Design review of a minibinder against a Katanobacteria nucleotidyltransferase

Target, a nucleotidyltransferase from Katanobacteria: MAKKKTLDRKIRNQVYKYLAFIKRNGFRIEKAIVFGSFAKGNPKPWSDIDLCLVSPRFKGDNLEQAAQLAFLAHKIGLFIEPHLFHPHDLKEKFDPLADEIKKYGIEIKEENRSGKSSH

Starting binder: KRYKVIRTMGRKDDNGKIRRPTRQVVAVADSEEDAQKKADKLERIFERLAADDPDIPFYIEVEEEDQ

All structures and effects on binding described here were predicted by computer, and none was measured.

The first mutant carried R20Y and L49S, and my guess from the modelling was that they greatly weakened binding. In the binder, loop residue R20 had formed a salt bridge with target D48, hydrogen-bonded to the backbone of target W46 and S47, and rested against target W46 and F79. Binder L49, on the helix, had covered target Q68 and F71. The mutant could not be placed reliably, so losing either the charge or the hydrophobic cover could have been responsible.

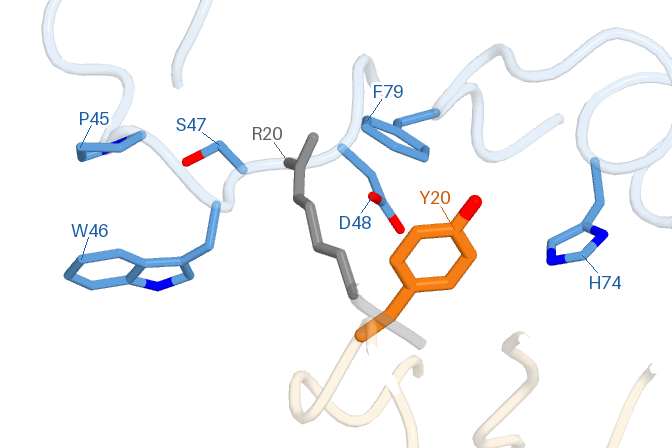
Binder R20Y near target W46, S47, D48 and F79, with the old side chain gray, the new one orange and target residues blue. The close-ups each come from a single predicted structure, whose polar contacts are dashed; the text goes by what most predictions agree on, which may be fewer bonds.

The L42V, L49F mutant was predicted to engage the target less strongly than the parent sequence did. On the binder helix, V42 still met target L63, and F49 added target A67 to the leucine's contacts. Binder R11, however, lost its hydrogen bond to the backbone of target K75. Both mutations preserved hydrophobic character, so side-chain shape may have mattered too.

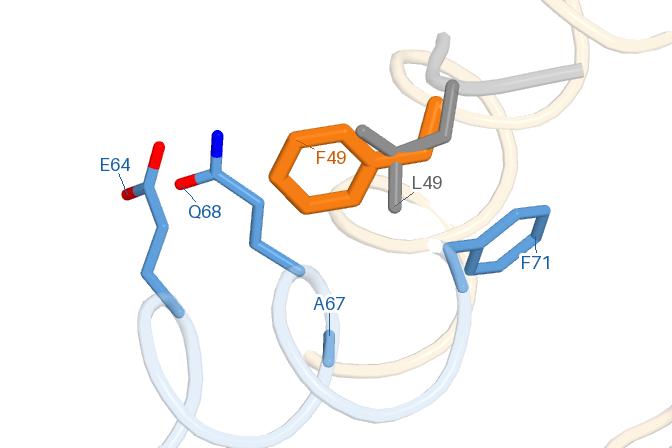
Binder L49F with target E64, A67, Q68 and F71.

For L42D with F46H, the computed verdict on binding was much worse. Binder D42 only grazed target L63, where leucine had packed. Binder H46 kept the phenylalanine's contacts with target A67 and F71, but binder A50 left that ring and binder R7 lost its salt bridge to target E81. A carboxylate and a polar ring probably suited this nonpolar surface poorly.

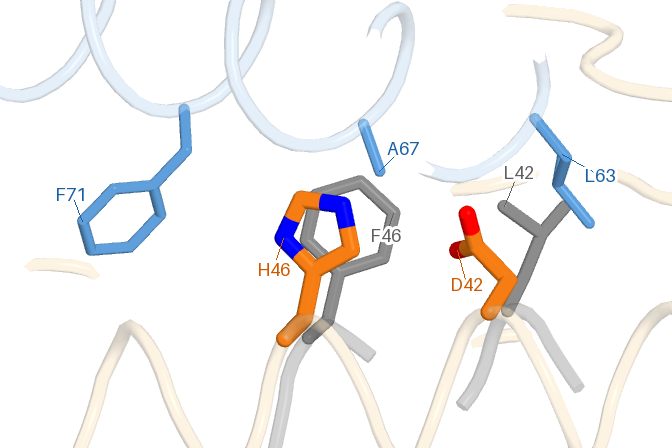
Binder F46H and L42D with target L63, A67 and F71.

R7K with F46M likely disfavored complex formation, according to the model. On the binder's first strand, the shorter lysine lost the arginine's salt bridge to target E81 and merely brushed target A70. Binder M46 still lay against target A67 and F71. The missing ion pair was a plausible cause, although flexible methionine may also have been a poor substitute for a ring.

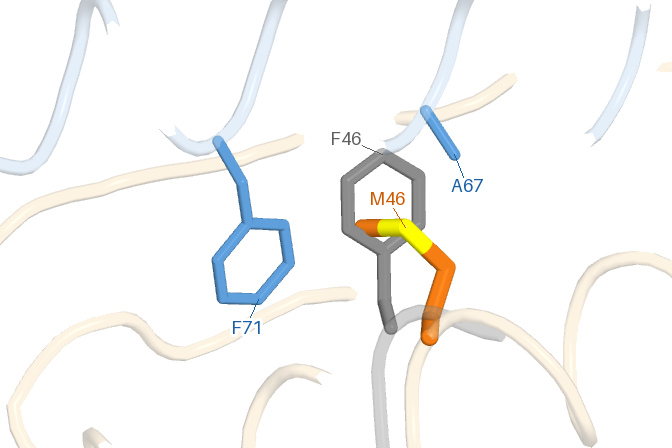
Binder F46M with target A67 and F71.

I expected from the prediction that M9R, R20Q, K38H and L49E together weakened binding severely. Binder M9, on the first strand, had nestled against target A70, F71 and H74, while binder K38, on the helix, had hardly reached target L63. No dependable complex emerged. The mutant put charges at both positions 9 and 49, beside target F71, and removed binder R20's charge opposite target D48, any of which could have been costly.

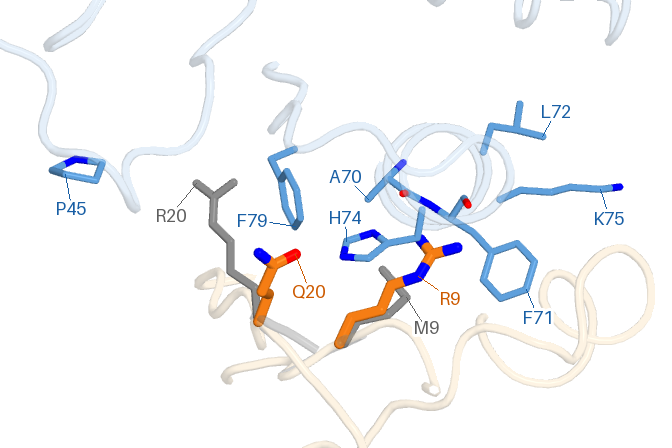
Binder M9R and R20Q laid onto the earlier design's pose, with target residues including A70, F71, H74 and F79.

The mutant with T22D, L42M, R48D and L49K was modelled as engaging the target far less strongly than the parent sequence. Binder T22, on the second strand, had hydrogen-bonded to target H74 and touched target F79, and binder R48, on the helix, had paired with target E64. The binding geometry was left uncertain. I suspected repulsion between the new aspartate at 48 and target E64, along with the cost of lysine beside target F71.

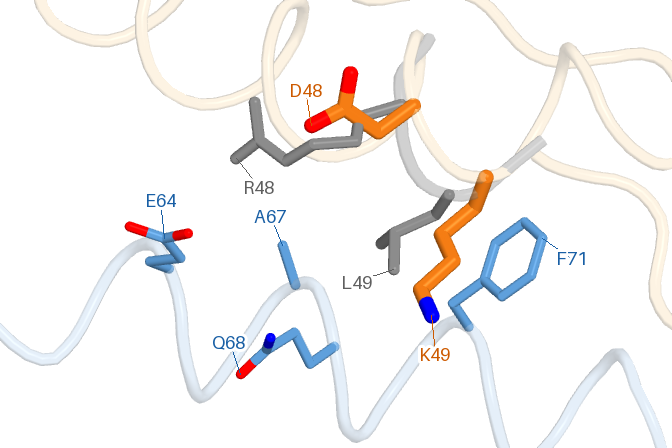
Binder L49K and R48D laid onto the earlier design's pose, with target E64, A67, Q68 and F71.

With Q24R and I45Y, the predicted verdict was weaker binding. On the binder's second strand, R24 added a salt bridge to target E81, which glutamine had only leaned on. On the binder helix, Y45 met target E64 as isoleucine had. Yet binder R48 lost its salt bridge to target E64, and binder M9 left target A70. The larger side chains may have disturbed existing contacts enough to outweigh the new one.

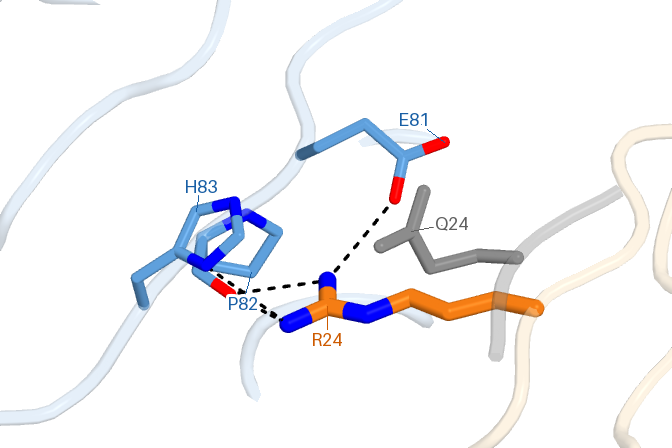
Binder Q24R with target E81, P82 and H83.

R20V with L49R likely disfavored complex formation strongly, and the model offered no trustworthy arrangement. Valine at binder position 20 could not supply arginine's charge or reach toward target D48, and arginine at 49 brought charge to the patch around target F71. Every mutation of R20 so far had come with one at L49, so their effects could not be separated.

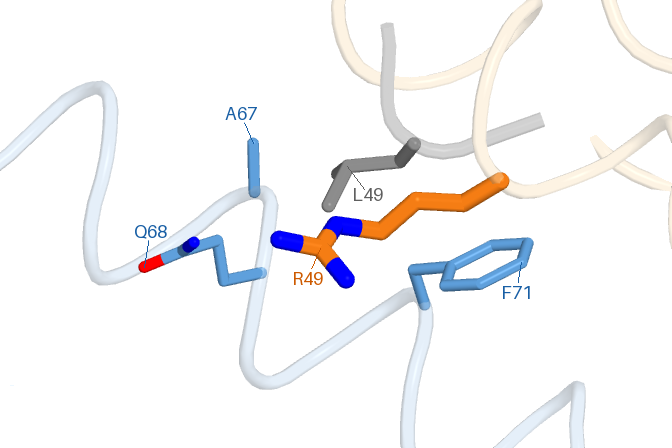
Binder L49R with target A67, Q68 and F71.

My reading of the prediction was that R7Q, F46E, A50G and I56N sharply weakened binding. Binder F46 and A50 on the helix and I56 in the following loop had all surrounded target F71, with I56 also reaching target H74 and K75. This mutant had no convincing docked structure. It probably stripped too much nonpolar surface from around that ring, while also removing binder R7's charge opposite target E81.

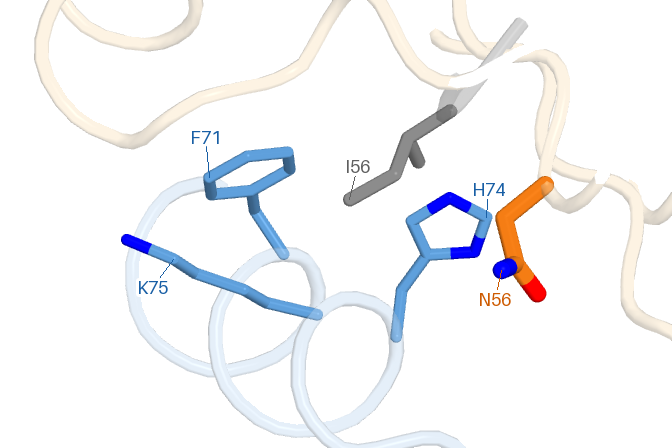
Binder I56N with target F71, H74 and K75.

The R11W, D53S mutant was predicted to engage the target about as strongly as the parent sequence, and was not kept. Both sites lay in binder loops. Arginine had hydrogen-bonded to the backbone of target H74 and K75, whereas tryptophan kept the H74 bond and spread over target H74, G77 and F79. Binder S53 had little of the aspartate's contact with target F71, and binder R20 lost its salt bridge to target D48. The gains and losses may have cancelled.

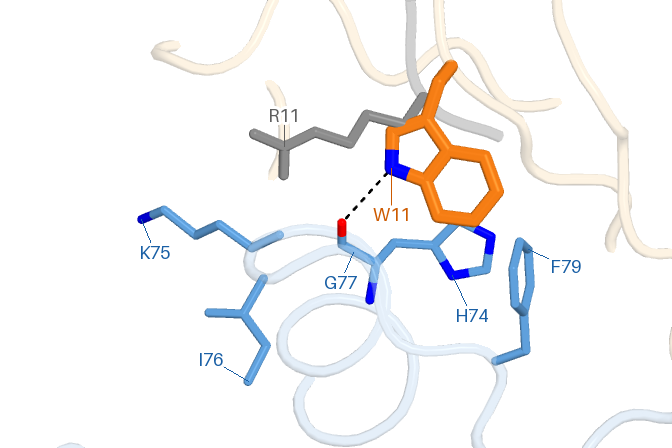
Binder R11W with target H74, K75, G77 and F79.

For T22S with Q24H, the computed verdict was improved binding. Binder S22 gave up the threonine's contacts with target H74 and F79 and hydrogen-bonded to target D48. Binder H24 stayed against target E81 while also touching and hydrogen-bonding to target D48. These neighboring donors on the second strand seemed to suit the carboxylate well enough to offset hydrogen bonds lost from binder M9 and R11 to target H74 and K75. This mutant became the parent sequence.

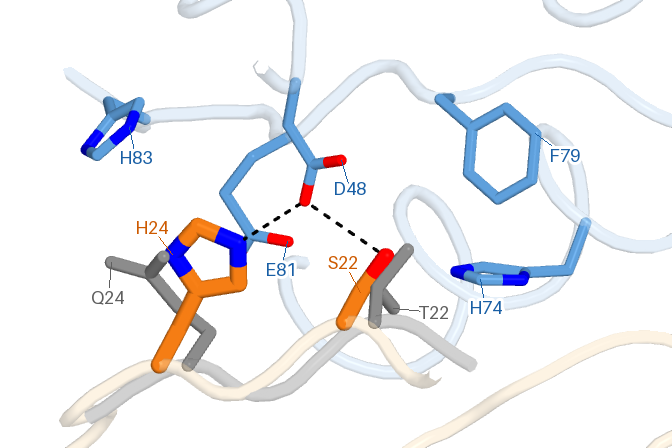
Binder T22S and Q24H with target D48, H74, F79 and E81.

S22N, A27I, L42G and I45V likely disfavored complex formation heavily, and the predicted placement was unreliable. Binder A27, on the second strand, had only skimmed target L63. Glycine at 42 removed the side chain that covered that leucine and may have loosened the binder helix, while valine at 45 offered target E64 less surface. Asparagine at 22 also put the hydrogen bond to target D48 at risk.

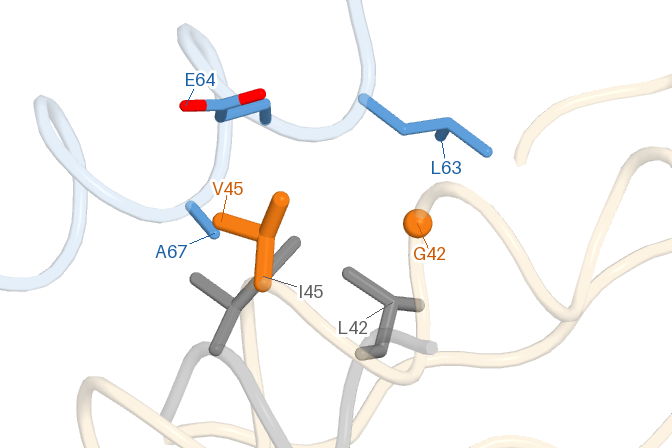
Binder I45V and L42G with target L63, E64 and A67.

My guess from the model was that G10L with H24N weakened binding greatly. Binder N24 hydrogen-bonded to target E81 in place of target D48. In the binder loop, L10 made as little contact with target H74 as glycine had. Binder R11 gained a salt bridge to target D48, but binder M9 came away from target A70 and F71. Replacing glycine may have constrained the backbone beside M9, although neither mutation was tested alone.

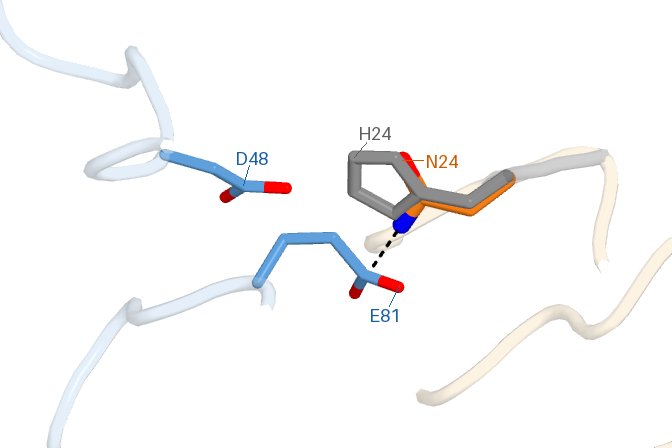
Binder H24N with target D48 and E81.

The mutant carrying R7N, G10L, S22Q and D53Y was computed to engage the target much less strongly than the parent sequence. Binder N7 lost the salt bridge to target E81. Binder Q22 turned to target H74, L78 and F79, and neither it nor binder H24 still bonded to target D48. Binder L10 gained a backbone hydrogen bond to target H74, and binder Y53 replaced the parent's salt bridge to target K75 with a hydrogen bond. The new contacts apparently did not compensate for those lost at the acidic residues.

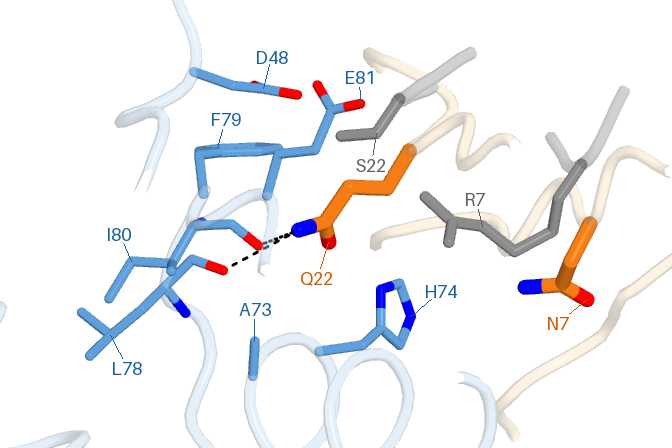
Binder S22Q and R7N with target residues including D48, H74, L78, F79 and E81.

For R11K, K17I, E33A and D53S, the predicted verdict was stronger binding. Binder K11 hydrogen-bonded to the backbone of target K75, where arginine had used that of H74. Binder M9 regained its backbone bond to target H74, and binder L49 reached target A67. Binder S53 stayed against target F71 but gave up the salt bridge to target K75. Binder positions 17, in a loop, and 33, on the helix, had no lasting target contact before or after. The contacts did not single out a cause, and all four mutations were carried into the parent sequence.

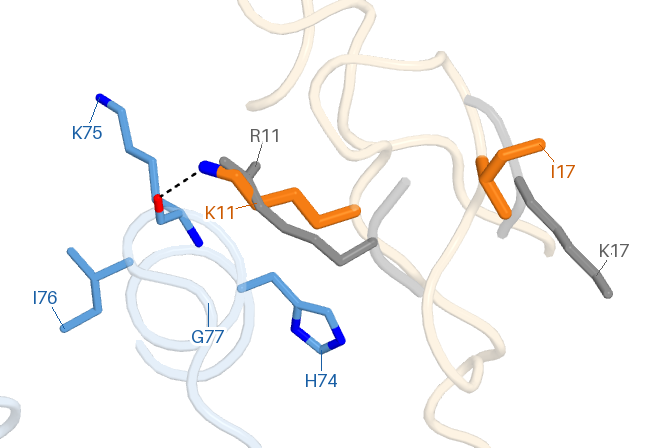
Binder R11K and K17I with target H74, K75, I76 and G77.

M9L with I56V likely left complex formation about unchanged in the model, and the parent sequence was retained. Binder L9 covered target A70, F71 and H74 as methionine had, though without the backbone hydrogen bond. The shorter binder V56 kept target F71 and H74 but no longer reached K75. Keeping both positions hydrophobic appeared to preserve what mattered around the ring.

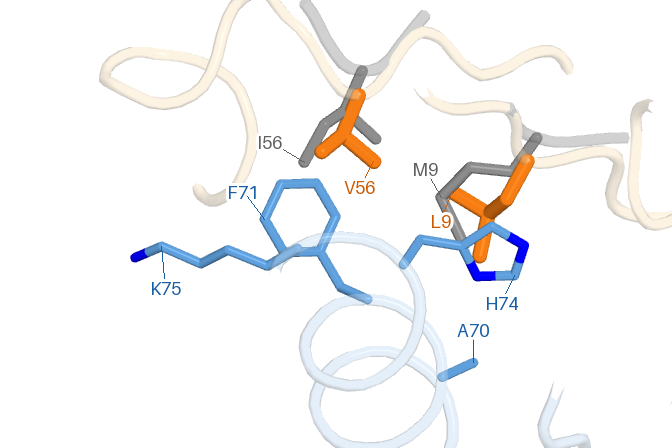
Binder M9L and I56V with target A70, F71, H74 and K75.

The best design overall combined T22S and Q24H with R11K, K17I, E33A and D53S. It had a confidently modelled interface and was predicted to bind far better than the starting binder.

Final binder: KRYKVIRTMGKKDDNGIIRRPSRHVVAVADSEADAQKKADKLERIFERLAADSPDIPFYIEVEEEDQ

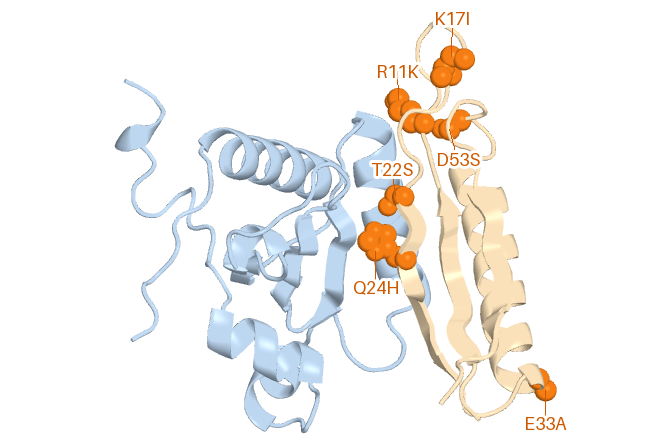
The final complex, with the target pale blue, the binder pale orange and the side chains that differed from the start as orange spheres.

The predictions favored a hydrophobic face against the target helix running through L63, A67, A70 and F71. Binder M9, F46, L49, A50 and I56 enclosed target F71, and binder L42 covered target L63. Leucine at 9 with valine at 56 was tolerated, whereas every mutant that changed 42, 46 or 49 fared worse, generally much worse with a polar or charged replacement. Since mutations always came in groups, these preferences remained inferences.

Around that core, the predictions favored positive charges and hydrogen-bond donors facing the target's acids. Binder R7 paired with target E81, binder K41 with target D61, and binder R48 with target E64. Target D48 was best served by binder R20 together with serine at 22 and histidine at 24. Binder loop positions 11 and 53 were more permissive, with lysine and serine in the best design. The changes to avoid were charge beside target F71, loss or reversal of those arginines, and, more tentatively, leucine in place of binder G10.